# Shaping a nanobody against a phage transcriptional regulator

The target was a phage transcriptional regulator from Coprobacillus cateniformis.

Target sequence: MSYQDTLDRKATIKVARRELNHFSDLLKLHETSSYNVGSPSYDSITTIVNYLNYDQKQLEKIIKKDKQFEAIMKVYNAIMKLSEEEMQVIYTRYILQYKNEDLDEILGYSERKRRRIMNNALFNIAIILHIEIKKD

Starting nanobody, numbered sequentially along the chain: EVQLVESGGGLVQAGGSLRLSCVASGIIVGKHQMAWYRQPPGNERDWVATIFSRKANYADSVKGRFTVSRDNAKNTLYLQMNSLEPEDTATYYCWDINSRIWGQGTLVTVSS

In silico complex, binder last:
């Protein structure tokens, strides 16, 4: 019996979905904060992602400027630990913020396959973030 | 600045083949989700294919006839179109899903 067999999968996915919705809301707030003048390259999630690959000290400066950035980075780092297909679906839905009804066409998955990948991704995110729900 | 420039369109007879190119700047094609769309004259833009990493998914209408590939050294996305039919006539667009940037399009006309 694996650890994952002790978990309430439906409840775990629900909590992860709530966490990712909150993460998406924080990303929107970050994009609309004080970056709307003179710095388009620093006004988006693309700028945040680029800093993860370039310079930790620049990342620290952004964190001090945006008190919410630590919360964003916790979830972002969890997303980056997913498998390629899981990351694709989560990234497109919650970071790029495409709508669910558009996702299947954009990514070229059947609704059934996209749902399976999404649910597996949410389950794994919950475990990585330590928010999984155990069975009664 | 992200730019996508399609080329390779033209007139081809039914049953023929054509390869479209999409040269990208400002992104790394191999790290992005990229798609091909087409817009038949007087109609809406239709999804053709999406590629991520080494995996591509295709619309049923082109599966088996069209192949998406890329050359990371040239930062170029390709669409190989075989067994072309008159209903494949459209302006073909390259799309970077991550940046939401579209190319200008390249016209493909398939004559009967």
């Amino acid at each position: 019996m694996s650890y994952q067999d002790t978990l309430d999968r439906k409840a775990t996915i629900k909590v992860a979905r709530r966490e990712l919705n909150h993460f998406s809301d924080l990303l929107k707030l970050h994009e609309t904060s004080s970056y709307n003048v003179g710095s388009p390259s620093y006004d988006s999630i693309t700028t945040i992602v680029n800093y993860l690959n370039y310079d930790q000290k620049q990342l620290e400066k952004i964190i001090k400027k945006d008190k919410q950035f630590e919360a964003i980075m916790k979830v972002y780092n969890a997303i980056m630990k997913l498998s390629e297909e899981e990351m694709q679906v989560i990234y497109t839905r919650y970071i790029l913020q495409y709508k669910n009804e558009d996702l299947d066409e954009i990514l070229g998955y059947s609704e059934r396959k996209r749902r399976r990948i999404m649910n597996n991704a949410l389950f794994n995110i919950a475990i990585i973030l330590h928010i999984e729900i155990k069975k009664d | 600045e992200v730019q996508l420039v399609e080329s390779g369109g033209g007139l081809v007879q039914a049953g023929g083949s054509l390869r479209l190119s999409c040269v990208a700047s400002g992104i790394i094609v191999g790290k992005h989700q990229m798609a091909w769309y087409r817009q038949p004259p007087g109609n809406e833009r239709d999804w053709v294919a999406t590629i991520f990493s080494r995996k591509a998914n295709y619309a049923d209408s082109v599966k088996g006839r069209f192949t998406v590939s890329r050359d990371n050294a040239k930062n170029t996305l390709y669409l190989q179109m075989n067994s072309l039919e008159p209903e494949d006539t459209a302006t073909y667009y390259c799309w970077d899903i991550n940046s939401r940037i579209w190319g200008q399009g390249t016209l493909v006309t398939v004559s009967s």

All structures and binding outcomes here were computed rather than measured.

## Contacts across the three loops

Looking at T50H/N57L in CDR2, the predicted binding verdict was strongly unfavorable. The binder's T50 and N57 had hydrogen-bonded to the backbone of target I106 and L107, respectively. The candidate could not be placed reliably on the target, and neither change could be blamed alone. The starting design remained the reference, the best design so far, on which each new candidate was built.

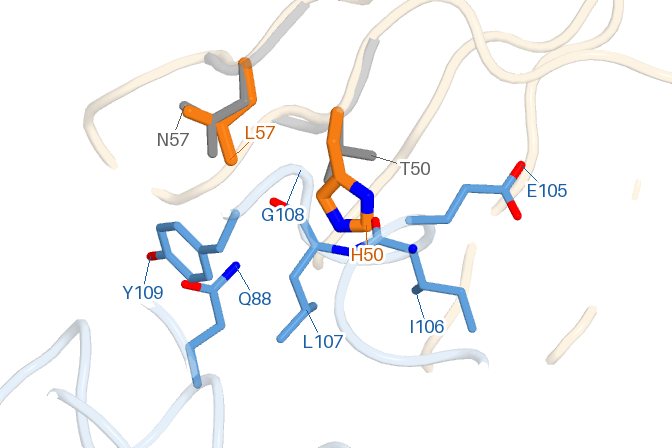
T50H/N57L laid onto the reference pose near target I106, L107 and Y109, with old side chains gray, new ones orange and target residues blue. In every panel, a dashed line is a polar contact in that particular model; the discussion ignores those that don't recur across predictions.

For this binder, Q33F in CDR1 was predicted to help binding. The glutamine had hydrogen-bonded to target Q88 and T92, whereas the phenylalanine lay against L52, M87, Q88 and Y91. The pose shifted, and binder F52 reached target L107. This partly hydrophobic surface seemed to reward nonpolar packing, and the candidate became the reference.

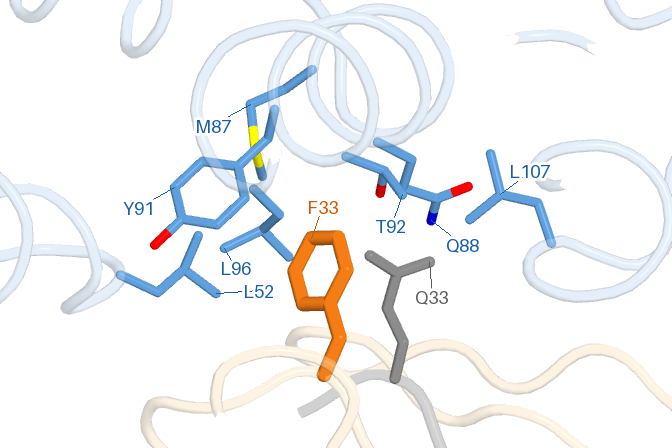
Q33F among target L52, M87, Q88, Y91 and T92.

Against the new reference, N98Y in CDR3 was predicted to make a much poorer binder. The asparagine had touched target L96 and hydrogen-bonded to the backbone of target N50. A large ring may not have fitted there, although no dependable pose emerged to show it.

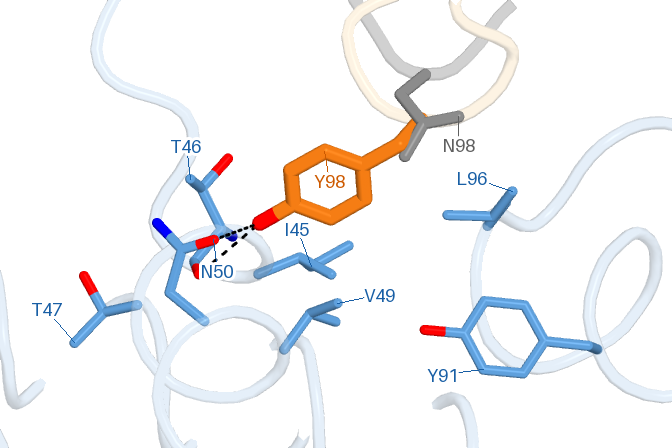
N98Y near target V49, N50, Y91 and L96.

The computed verdict on F52W/S53D in CDR2 was unfavorable. The tryptophan kept contact with target Q88 but exchanged L107 for E84 and M87. Where the serine had only grazed target E84, the aspartate set one negative charge beside another. Repulsion was a plausible cause, though it could not be separated from the effect of the larger ring.

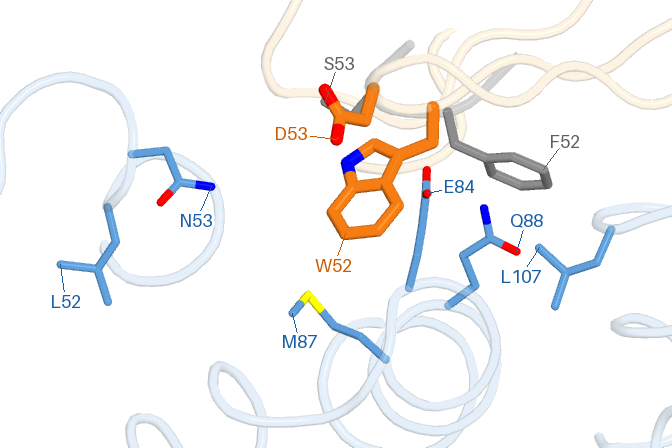
F52W/S53D beside target E84, M87, Q88 and L107.

S53R/I97V, spanning CDR2 and CDR3, helped predicted binding. In a shifted pose, the arginine formed a salt bridge with target E84 and rested against M87. The valine preserved the isoleucine's backbone hydrogen bond to target Y98 and its packing with Y98 and I106. Charge pairing offered the more obvious explanation, but neither change was tested alone. Both were carried into the reference.

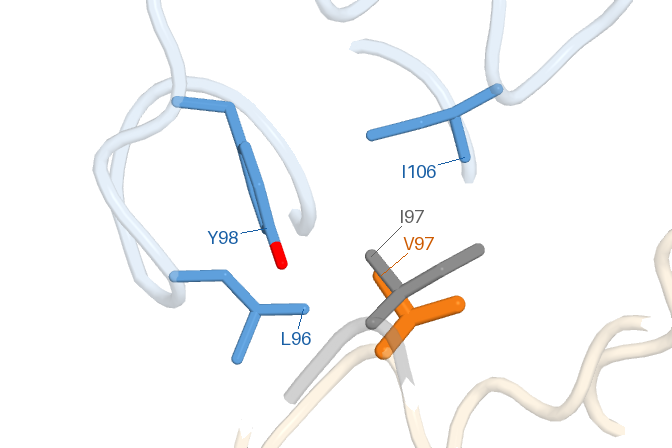
I97V with target L96, Y98 and I106.

## The CDR1 and CDR3 patch

F33I was predicted to leave the nanobody an essentially unchanged binder. The phenylalanine had by now settled against target Q88, Y91, T92, L96 and L107, of which isoleucine retained Y91 and L96. Hydrogen bonds from binder N57 to the target L107 backbone and from binder N98 to target Y91 may have compensated. A ring seemed dispensable, but the reference kept F33.

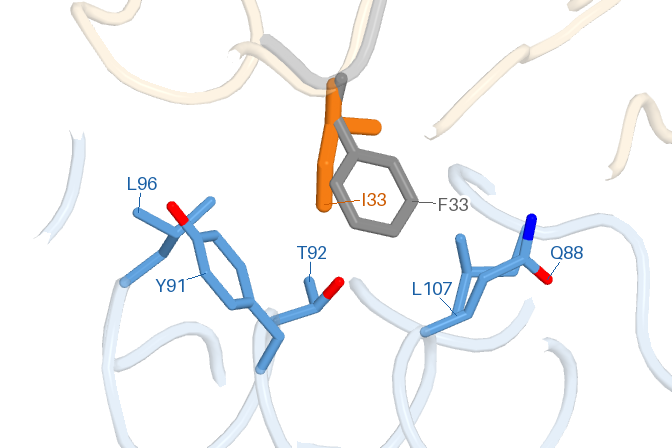
F33I among target Q88, Y91, T92, L96 and L107.

For V97W, the modelled verdict was unfavorable. Tryptophan made the same contacts as valine with target Y98 and I106, but the binder's nearby W95 lost its packing against them. The larger side chain appeared to compete with its neighbor for the same surface.

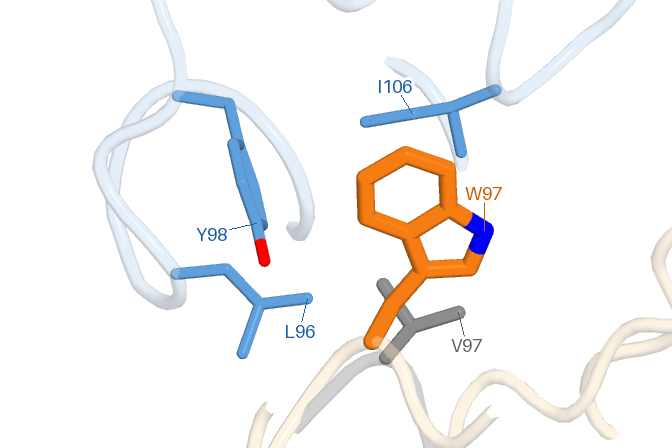
V97W beside target L96, Y98 and I106.

F33H was expected to hinder binding. Histidine hydrogen-bonded to target T92 but gave up the phenylalanine's broad packing, and binder K55 lost its backbone hydrogen bond to target Q88. As with the original glutamine, a polar contact with T92 seemed a poor substitute for covering nonpolar surface.

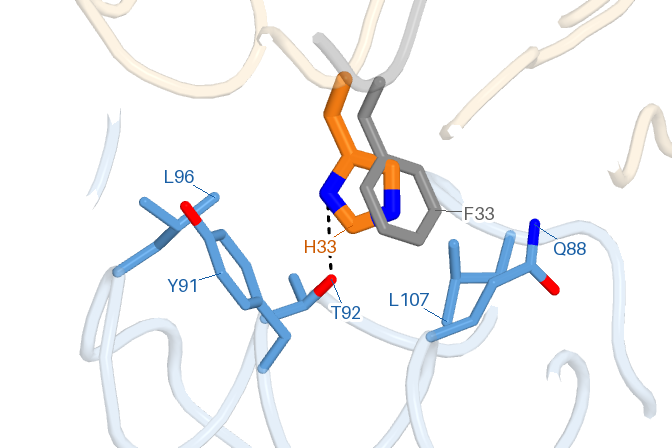
F33H near target Q88, Y91, T92 and L96.

Against the reference, N98K was predicted to yield a far poorer binder. Lysine kept the contact with target L96 and added V49, while binder F33 lost target T92 and L96, and binder F52 lost target M87. Placing a charge among hydrophobic side chains may have been costly.

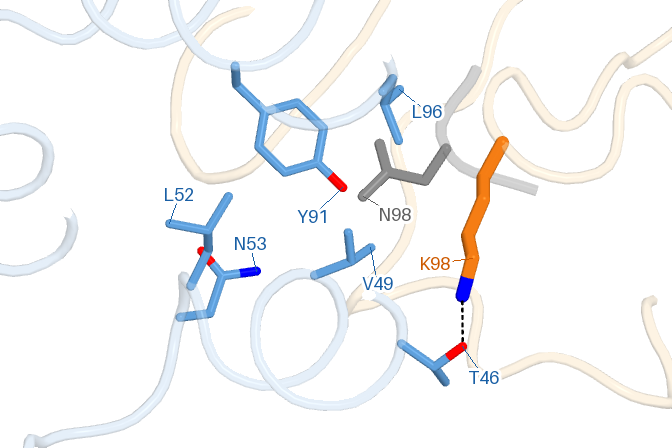
N98K with target V49, Y91 and L96.

## CDR2 and its CDR1 neighbors

Looking at T50P, the predicted verdict was neutral. Threonine had packed against target I106 and hydrogen-bonded to its backbone, whereas proline only brushed I106, L107 and G108. The pose shifted, bringing binder F33 onto target I106 and away from Y91 and L96. The hydrogen bond seemed expendable when the replacement was compact, though T50 was retained.

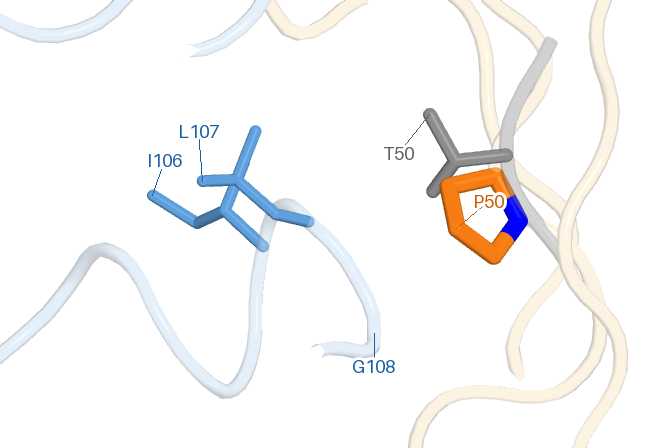
T50P alongside target I106, L107 and G108.

For this binder, K55L in CDR2 was modelled as binding-neutral. Leucine lay against target E84, E85 and Q88 as lysine had, but without the backbone hydrogen bond to Q88. Binder K31 and H32 gained contact with target Y51, perhaps offsetting packing lost by binder F33. The positive charge did not appear essential, and K55 stayed in the reference.

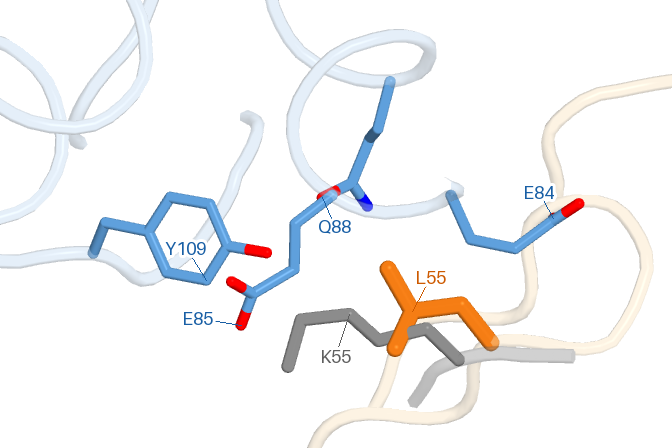
K55L next to target E84, E85 and Q88.

T50E was predicted to leave the nanobody a much poorer binder, and no trustworthy pose was found. Given the tolerance for proline, losing the threonine's hydrogen bond to target I106 was unlikely to be the whole cause. More probably, a longer, negatively charged side chain fitted badly so close to the target's backbone carbonyls.

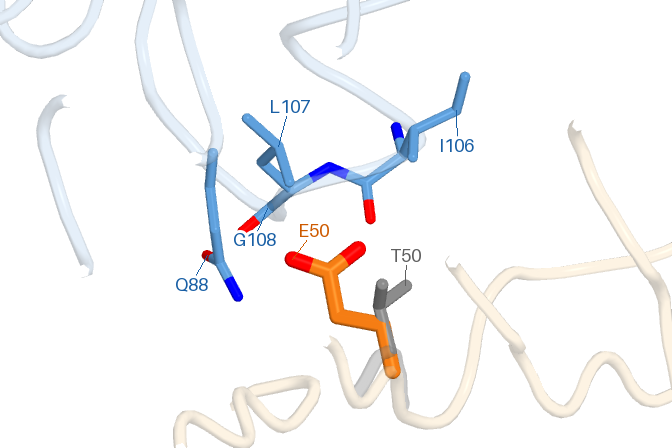
T50E laid onto the reference pose near target I106, L107 and G108.

The computed verdict on F33W/F52L was strongly unfavorable. In a shifted pose, tryptophan held target Q88 and Y91 but relinquished T92, L96 and L107. Leucine kept target Q88 and traded M87 and Y91 for L107, while binder K55 drew away from target E84 and E85. Redistributing bulk may have spoiled the fit against the target helix, but each change's share was unknown.

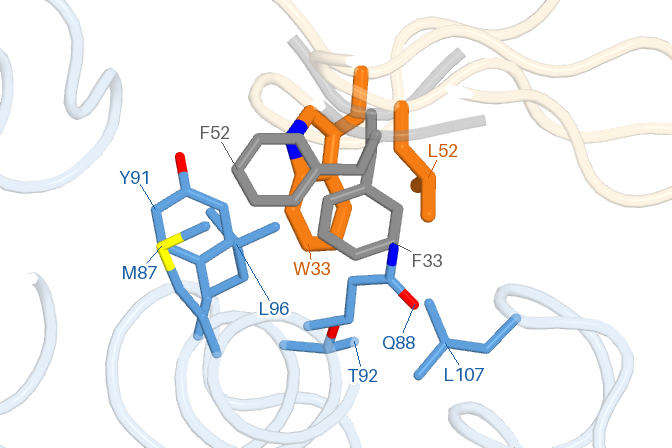
F33W/F52L among target M87, Q88, Y91 and L107.

H32M in CDR1 hindered predicted binding. Histidine had only skimmed target Y54, and methionine found no consistent partner. So faint a contact did not explain the result. The effect may have been indirect, since binder F33 and K55 both lost interactions with target Q88.

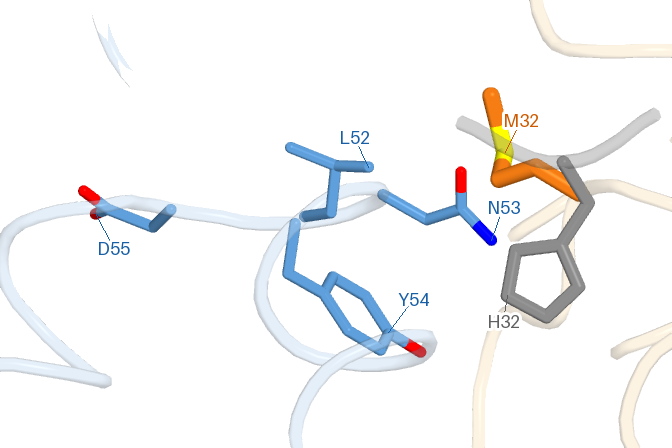
H32M near target L52, N53, Y54 and D55.

Against the reference, K55Y was expected to give a poorer binder. Of the lysine's partners, tyrosine kept target E84 but lost E85 and Q88, and the adjacent binder R54 no longer packed against E84. Because leucine had been tolerated, the rigid ring was a likelier cause than the missing charge.

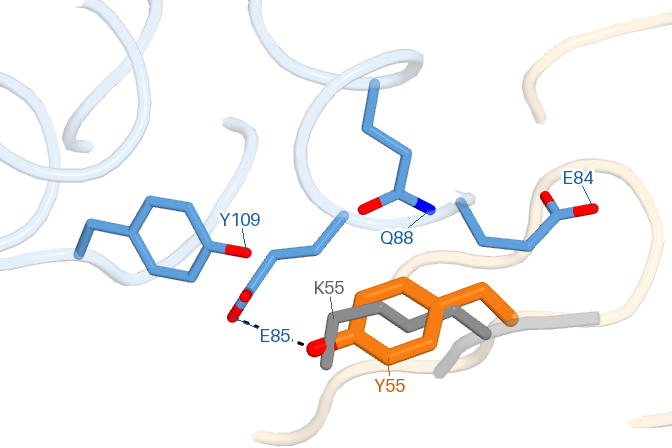
K55Y beside target E84, E85 and Q88.

## Around target Q88 and Y91

Looking at F52E/N98S, the predicted verdict was strongly unfavorable. Binder F52 had covered target M87, Q88 and Y91, and binder N98 had touched target L96, but the candidate had no reliable pose. A carboxylate probably suited that largely nonpolar surface poorly, although a contribution from the serine could not be excluded.

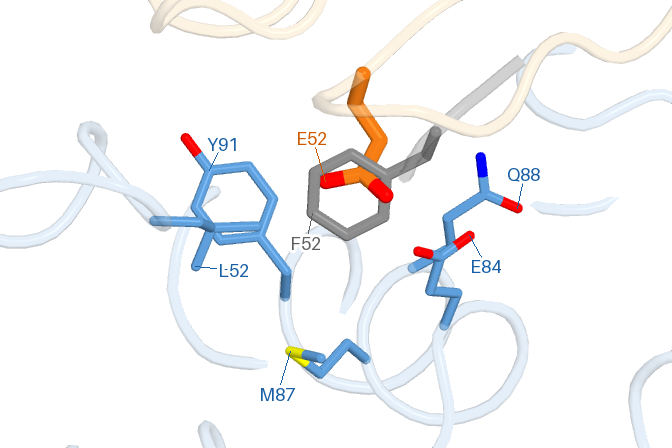
F52E near target E84, M87, Q88 and Y91.

N98M was computed to be binding-neutral. Methionine kept the asparagine's contact with target L96 and added Y91, while binder F33 lost target T92 and L96. F33 had suffered the same losses with N98K, which suggested that they alone had not caused that large decline. A flexible, uncharged side chain seemed acceptable here, though the reference kept N98.

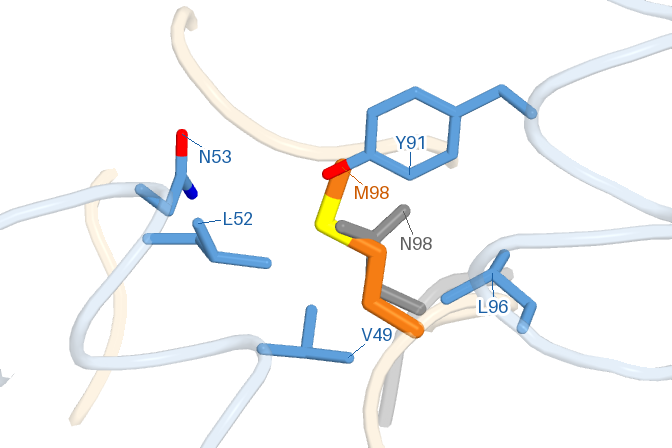
N98M with target V49, Y91 and L96.

Against the reference, F33M was predicted to make a better binder. Methionine packed against only target Q88 and L107, a narrower footprint than the phenylalanine's. Binder N57 regained its hydrogen bond to the target L107 backbone, and binder N98 formed one with target Y91. Both bonds had also appeared with the neutral F33I, so the contacts did not fully explain the gain. The flexible, unbranched side chain may have fitted with less strain. This candidate became the reference.

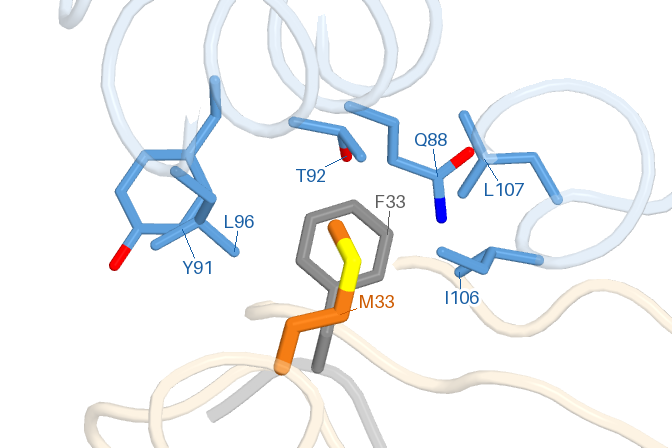
F33M among target Q88, Y91, T92, L96 and L107.

## The whole interface

The best design overall carried Q33M/S53R/I97V. It was predicted to bind far better than the starting nanobody, and its interface was modelled with confidence.

Final sequence: EVQLVESGGGLVQAGGSLRLSCVASGIIVGKHMMAWYRQPPGNERDWVATIFRRKANYADSVKGRFTVSRDNAKNTLYLQMNSLEPEDTATYYCWDVNSRIWGQGTLVTVSS

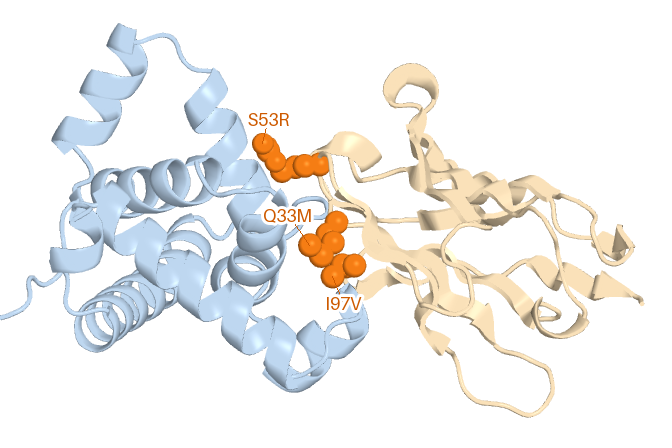
The final complex, with the target pale blue, the binder pale orange and the Q33M/S53R/I97V side chains as orange spheres.

Along the target helix bearing M87, Q88 and Y91, the predictions favored nonpolar binder side chains. At position 33, methionine did best, followed by phenylalanine and isoleucine, while glutamine and histidine each trailed phenylalanine. Every candidate that replaced F52 fared worse, although each carried a second change. Target E84 was met by salt bridges from binder R53 and R54, and position 55 accepted lysine or leucine.

Around target Y98, I106 and L107, the predictions favored keeping binder positions 50 and 97 compact, alongside the packing of W47 and W95. Binder N57 and R100 supplied hydrogen bonds to the target's backbone and side chains, and binder position 98 suited asparagine or methionine. The models argued against glutamate at 50, methionine at 32, lysine at 98 and large rings at 55, 97 or 98. On the less direct evidence of a paired change, they also argued against an acidic side chain facing target E84.